Designing a minibinder against a fungal 4'-phosphopantetheinyl transferase

The site on the 4'-phosphopantetheinyl transferase of Dichomitus squalens posed a mixed chemical problem. Aliphatic and aromatic side chains lay among arginines and lysines, mostly on helices, so a binder had to cover greasy surface while accommodating the charges beside it.

The target sequence: MGILGIGVDLLHVPRIVRLIDGKTADRFARRILSEKEHLAWNAIPLADHARRAKYLAVRWSIKEAAYKAVFPLRPTWKNFTYHSLSADGQRKPWLEYHSDAPGRNLGKIHASVSHDADYVYTTVLVEAP

The starting minibinder, 66 residues long: MKIEEFEESSEELYKEMERYAKENGFPDPTDSDIRLFLLFFEIKIEDNDNKDEDEILKKLMKPFLR

Predicted structure:
Amino acid sequence: MGILGIGVDLLHVPRIVRLIDGKTADRFARRILSEKEHLAWNAIPLADHARRAKYLAVRWSIKEAAYKAVFPLRPTWKNFTYHSLSADGQRKPWLEYHSDAPGRNLGKIHASVSHDADYVYTTVLVEAP
Amino acid sequence: MKIEEFEESSEELYKEMERYAKENGFPDPTDSDIRLFLLFFEIKIEDNDNKDEDEILKKLMKPFLR
Repeated sequence: MGILGIGVDLLHVPRIVRLIDGKTADRFARRILSEKEHLAWNAIPLADHARRAKYLAVRWSIKEAAYKAVFPLRPTWKNFTYHSLSADGQRKPWLEYHSDAPGRNLGKIHASVSHDADYVYTTVLVEAP
Repeated sequence: MKIEEFEESSEELYKEMERYAKENGFPDPTDSDIRLFLLFFEIKIEDNDNKDEDEILKKLMKPFLR
């Protein structure tokens, strides 16, 4: 196994909370979420502000880690879909890559997310193709 | 304003964020901080056609780095 790269990101979640006021949450979601992620985000009750903010914070952070792992390829945020732990707890979280150009491929992607207090810590390791 | 027009101003943004952080006792911004700030700056500009970009920048800086 060859390693293309590793990236980490540490995010103070209240920073995201302060930035996503009113309509800004929807616009931020439109910029960073893949189509599948956006559908799931829209299903979160509007009144559940904490869950909506956390959803965006985690996806921002894991995609930042992925960006750092594959630099200088410079993927867009929409090139990734983060799949959280399955409802039955039997499938671990994973990060999916959607190439927007022929011949731009990544090897297997390994992803992990950890939380402590107001922080989210994300790690992404990408294998060579 | 287009994304590519912001790339040269990104260095000025780095310096502004660093200065604000230092003056207020915050850690220096990371590359990830800059990318997040730029994204919200673009969002605010899109919402406020014809609004002064310097005003948007100043209003966004405080809640972002505080």

Every structure here was computed, and every effect on binding was judged from those models, with nothing measured.

The binder's helix 2 made most of the starting contacts, while helix 3 reached the target's R15, R18 and L19. Each variant was built on the best design so far, the working design, and compared with it. Substitutions always refer to the binder.

1. R35Y/L39F/F40Y changed three residues in helix 2. R35 had formed a salt bridge with the target's E64 and leaned on Y67, L39 had touched target F28 and R31, and F40 had covered target L19, I20, T24 and F28. The variant was predicted to be a much weaker binder. It had no reliable placement on the target, so lost charge pairing and added bulk were both possible causes.

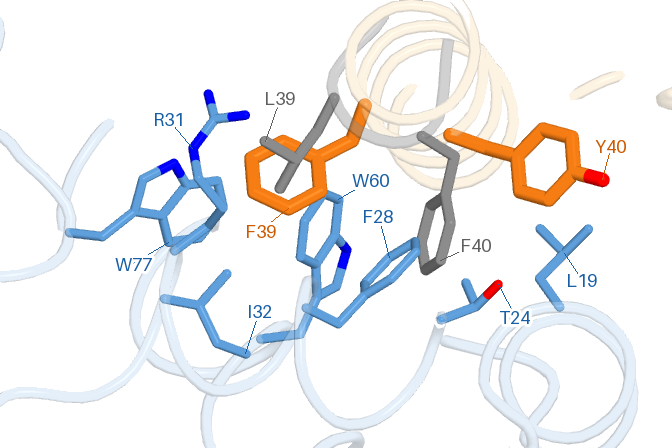
L39F and F40Y near target L19, F28, R31 and W60, with old side chains in gray, new ones in orange and target residues in blue. Dashes in these pictures mark polar contacts in a single prediction; some don't hold up in repeat predictions, and the text doesn't count them.

2. E46R/F64W altered a helix 2 glutamate paired with target R31 and a helix 3 phenylalanine resting on target R15 and L19. Modelled binding was inferior. W64 kept those neighbors but lost the backbone hydrogen bond to R15, R46 found no stable partner, and the binder's D33 lost its salt bridge. Putting a positive charge near R31 plausibly contributed.

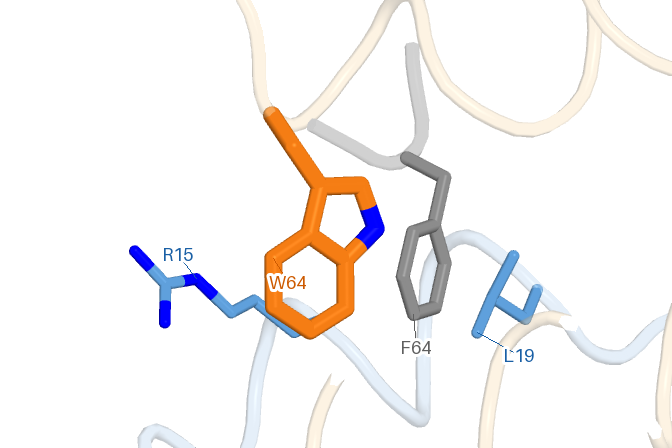
F64W beside target R15 and L19, with the old binder laid onto the new pose.

3. L39Y/E46M/D47S replaced the leucine against target F28 and R31, along with the acids paired with target R31 and R27. Predicted affinity fell sharply. The complex was too uncertain to interpret, although removing two acids from a basic surface may have been costly, as may the larger ring at 39.

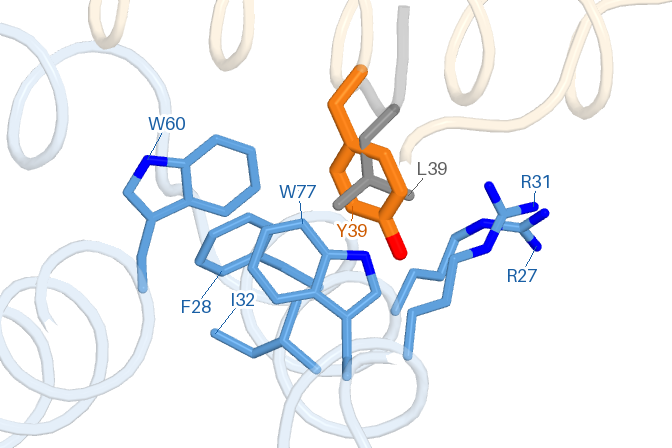
L39Y among target F28, R31, W60 and W77.

4. R35L/L36G exchanged the arginine paired with target E64 and the leucine nestled against target I16, F28 and W60. This variant was expected to bind far more weakly. No dependable binding mode emerged. Glycine offers no side chain to bury and tends to loosen helices, which could have compounded the lost charge.

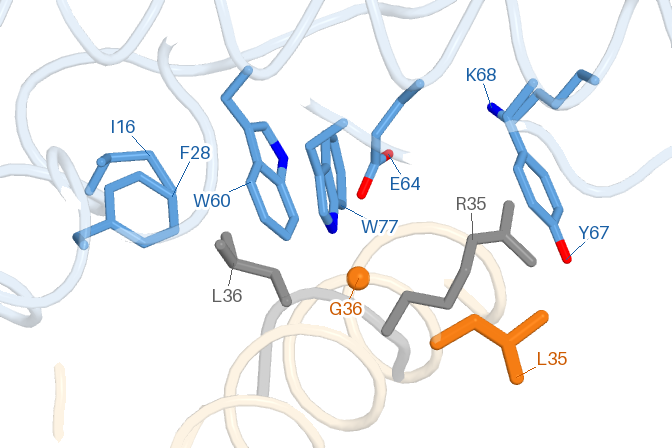
R35L and L36G near target I16, F28, W60 and E64.

5. R35L/L36M removed the same partner for target E64, this time with methionine replacing the leucine against target I16, F28 and W60. Computed binding was greatly inferior, again without a credible placement. Keeping a hydrophobic side chain at 36 brought no rescue, which cast suspicion on the shared R35L without isolating it.

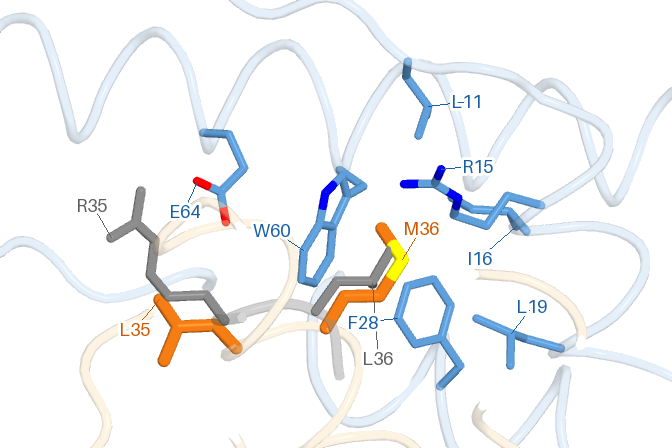
L36M and R35L near target I16, F28, W60 and E64.

6. D33L/I43L/D47N neutralized the helix 2 aspartates paired with target R15 and R27, and reshaped the isoleucine lying against target R27, F28 and R31. Predicted affinity dropped steeply. The binder's position was left unresolved, so the effects of charge and shape could not be separated.

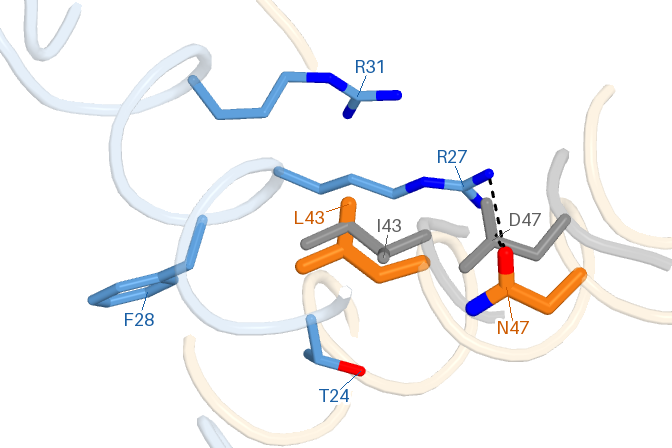
I43L and D47N beside target T24, R27, F28 and R31.

7. D33Q/L39I changed the aspartate paired with target R15 and the leucine touching target F28 and R31. The variant was predicted to be a stronger binder and became the working design. Q33 rested against R15 without a salt bridge, while I39 kept the old contacts and also reached target W60 and W77. The branched isoleucine probably suited this aromatic pocket, though the two substitutions shared the credit.

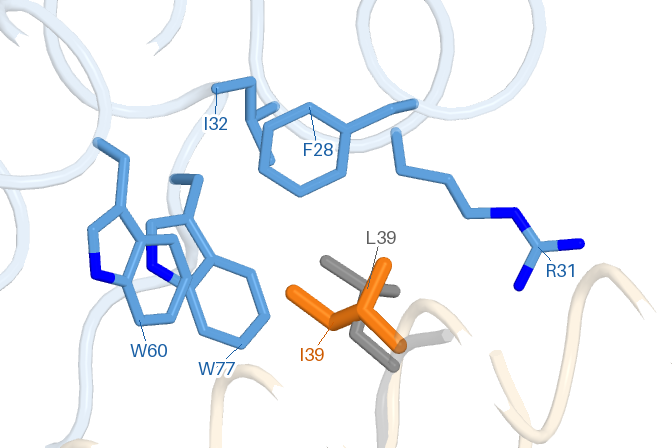
L39I among target F28, R31, W60 and W77.

8. F40L/I43H altered the ring spanning target L19, I20, T24 and F28 and the isoleucine against target R27, F28 and R31. Modelled binding was far inferior. L40 retained only F28 and H43 only R27, while the binder's K44 and E46 lost their polar links to target T24 and R31. A smaller residue at 40 and a more polar one at 43 apparently left the hydrophobic patch poorly covered.

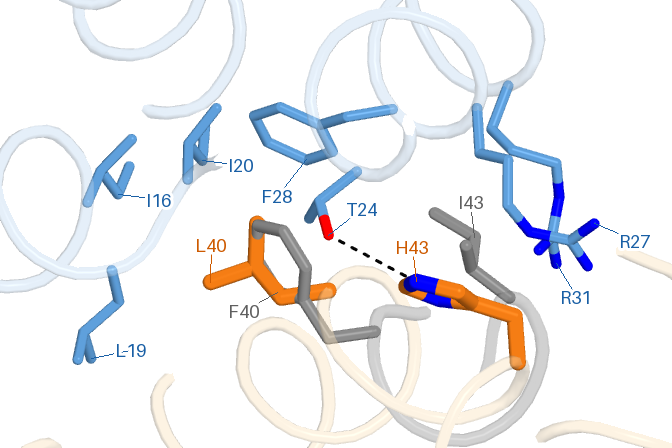
F40L and I43H facing target L19, I20, R27, F28 and R31.

9. F40Y/K59A/R66Q combined a change to that same ring with changes to K59 in helix 3, which had no persistent target contact, and the terminal R66, which lay against the like-charged target R18. Predicted affinity went down. Y40 held only target L19, A59 stayed out of contact, and Q66 just grazed R18. The added hydroxyl may have fitted poorly in the largely nonpolar patch.

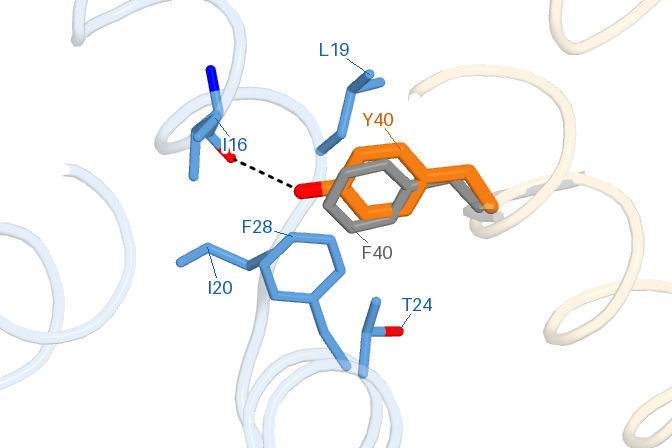
F40Y near target L19, I20, T24 and F28.

10. F40L/E46I again replaced the ring over target L19, I20, T24 and F28, together with the glutamate paired with target R31. The variant was expected to be a weaker binder. L40 reached L19 and F28 but missed I20 and T24, and I46 made no lasting contact. Reduced coverage and the missing salt bridge were both reasonable explanations.

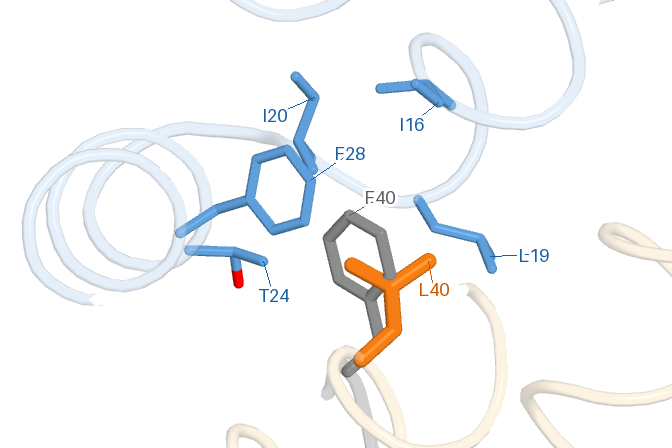
F40L near target L19, I20, T24 and F28.

11. D47E/R66Q lengthened the acid paired with target R27 and removed the positive charge beside target R18. Computed binding was superior, and both substitutions were carried forward. E47 kept the salt bridge, lay along R27 and added a hydrogen bond to target T24, while Q66 only brushed R18. Longer reach and less repulsion could each have helped, although R66Q had not been enough to offset its companions in variant 9.

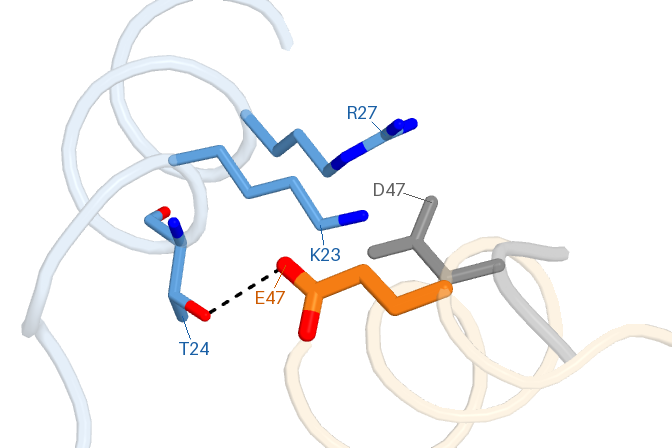
D47E beside target K23, T24 and R27.

12. Q33E/E47W changed the glutamine resting on target R15 and the glutamate engaging target T24 and R27. Predicted affinity fell substantially. E33 formed a salt bridge with R15, but W47 lay against target K23 and R27 without the former polar bonds. The binder's I39 and I43 lost target R31, and its I3 and F6 made new contacts. This suggested a shifted binder, for which the restored salt bridge did not compensate.

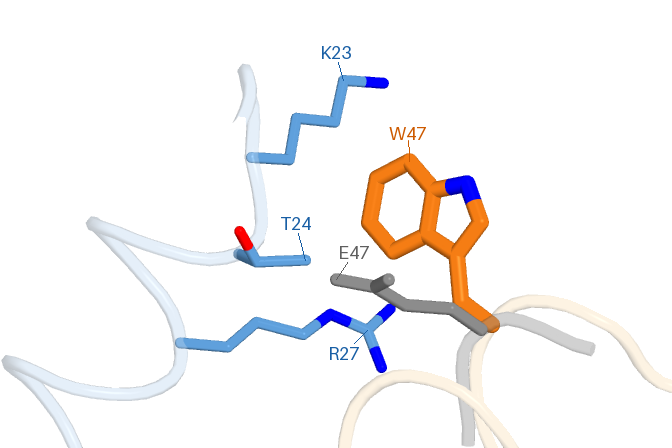
E47W beside target K23, T24 and R27.

13. R35P/I43V/F64L replaced the arginine touching target W60, E64 and Y67, the isoleucine against target R27, F28 and R31, and the ring over target R15 and L19. The variant was predicted to bind much more weakly. No trustworthy arrangement was found. Proline probably disturbed helix 2 besides removing the charge, and the other substitutions both shrank contacting side chains.

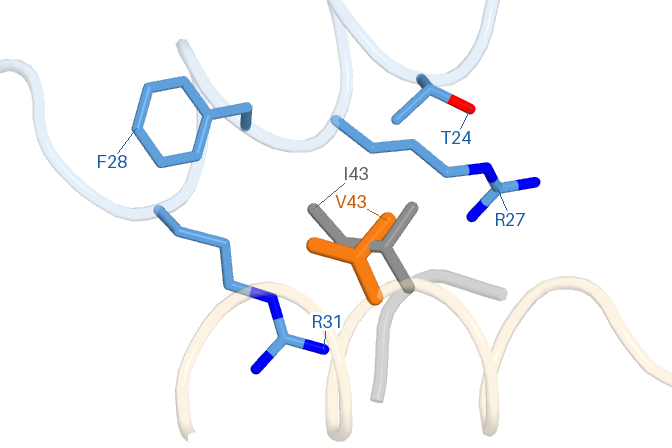
I43V near target R27, F28 and R31.

14. L36W/I39V enlarged the residue against target I16, F28 and W60 and trimmed the one against target F28, R31, W60 and W77. Modelled binding was markedly inferior. W36 additionally reached target L11, but V39 lost R31 and W77, and the binder's S32 lost its hydrogen bond to target K68. The tryptophan may have displaced its neighbors while valine underfilled the pocket.

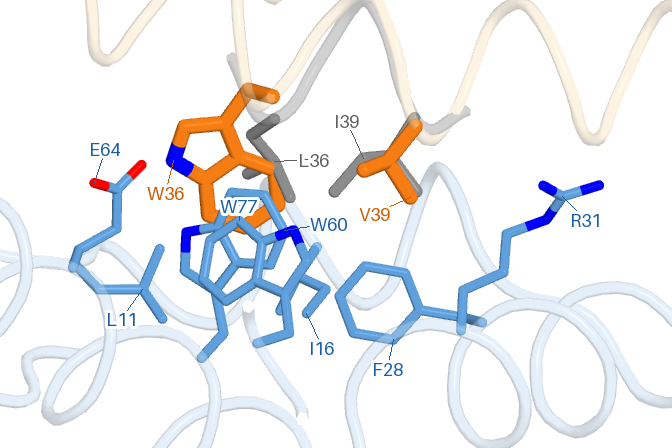
L36W and I39V among target L11, F28, R31, W60 and W77.

15. E53P/P63V/L65F involved helix 3 and the tail. E53 had no regular target contact, P63 touched target L19 and hydrogen bonded through its backbone to target R18, and L65 skimmed target R15. Predicted affinity went up, and this became the working design. V63 kept the proline's contacts and also nestled against R18, while P53 remained out of contact and F65 only grazed R18. The binder's F64 gained a backbone hydrogen bond to R18, and its L36 reached L19. Replacing the rigid P63 may have let the helix end settle better, though no substitution was tested alone.

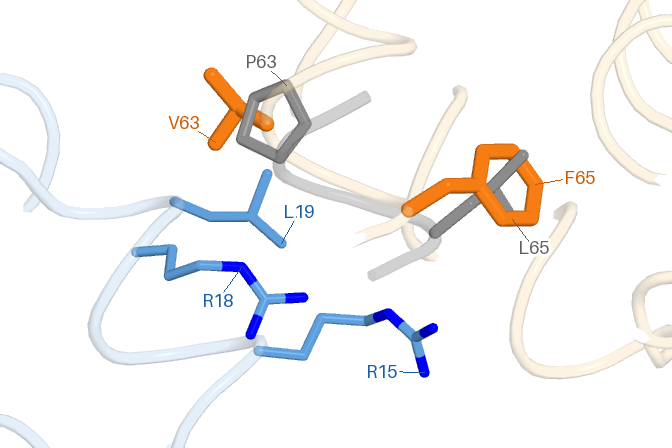
P63V and L65F near target R15, R18 and L19.

16. R19K/K44R/E55K changed the lysine hydrogen bonded to target T24, plus the binder's R19 in helix 1 and E55 in helix 3, neither in sustained contact with the target. The variant was predicted to be about equally effective and was not kept. R44 bonded instead to the backbone of target L19, and the other two positions stayed unengaged. One hydrogen bond seemingly stood in for another.

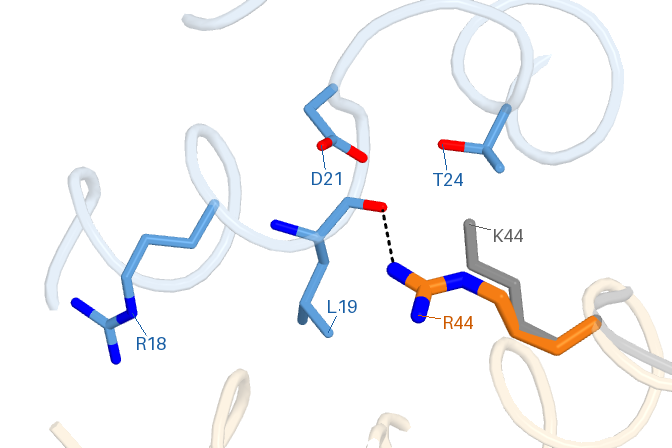
K44R near target R18, L19, D21 and T24.

The best design overall was variant 15, carrying D33Q/L39I/D47E/E53P/P63V/L65F/R66Q. It had a confidently modelled interface and was predicted to bind far better than the start.

Its sequence: MKIEEFEESSEELYKEMERYAKENGFPDPTDSQIRLFLIFFEIKIEENDNKDPDEILKKLMKVFFQ

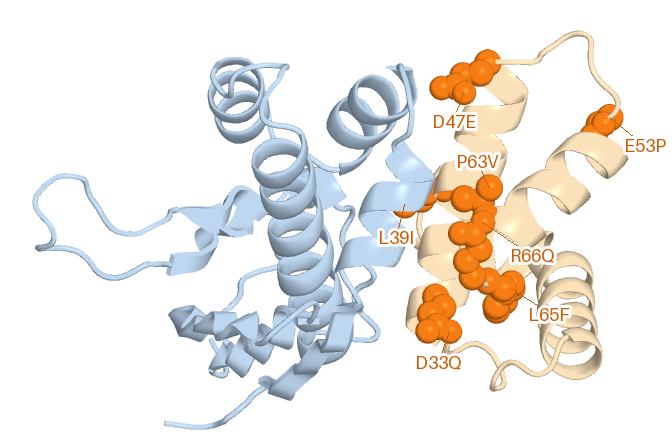
The final complex, with the target in pale blue, the binder in pale orange and side chains that differ from the start as orange spheres.

Since substitutions always came in groups, the preferences at single positions remained inferences. The predictions favored a closely fitted hydrophobic face on the binder's helix 2: leucine at 36, isoleucine at 39 and 43, and phenylalanine at 40, all meeting target F28, with I39 extending to target W60 and W77.

Around that face, they favored arginine at 35 for target E64, and glutamates at 46 and 47 for target R27 and R31. The binder's S32 and E42 also supplied polar contacts but were never varied. Position 33 could do without its charge, and 44 accepted lysine or arginine. At the C-terminal end, the favored combination was V63, F64 and a neutral Q66 against target R15, R18 and L19.

The predictions argued against replacing R35 or F40, putting aromatic rings at 36 or 39, introducing glycine or proline into helix 2, and removing the acids at 46 and 47.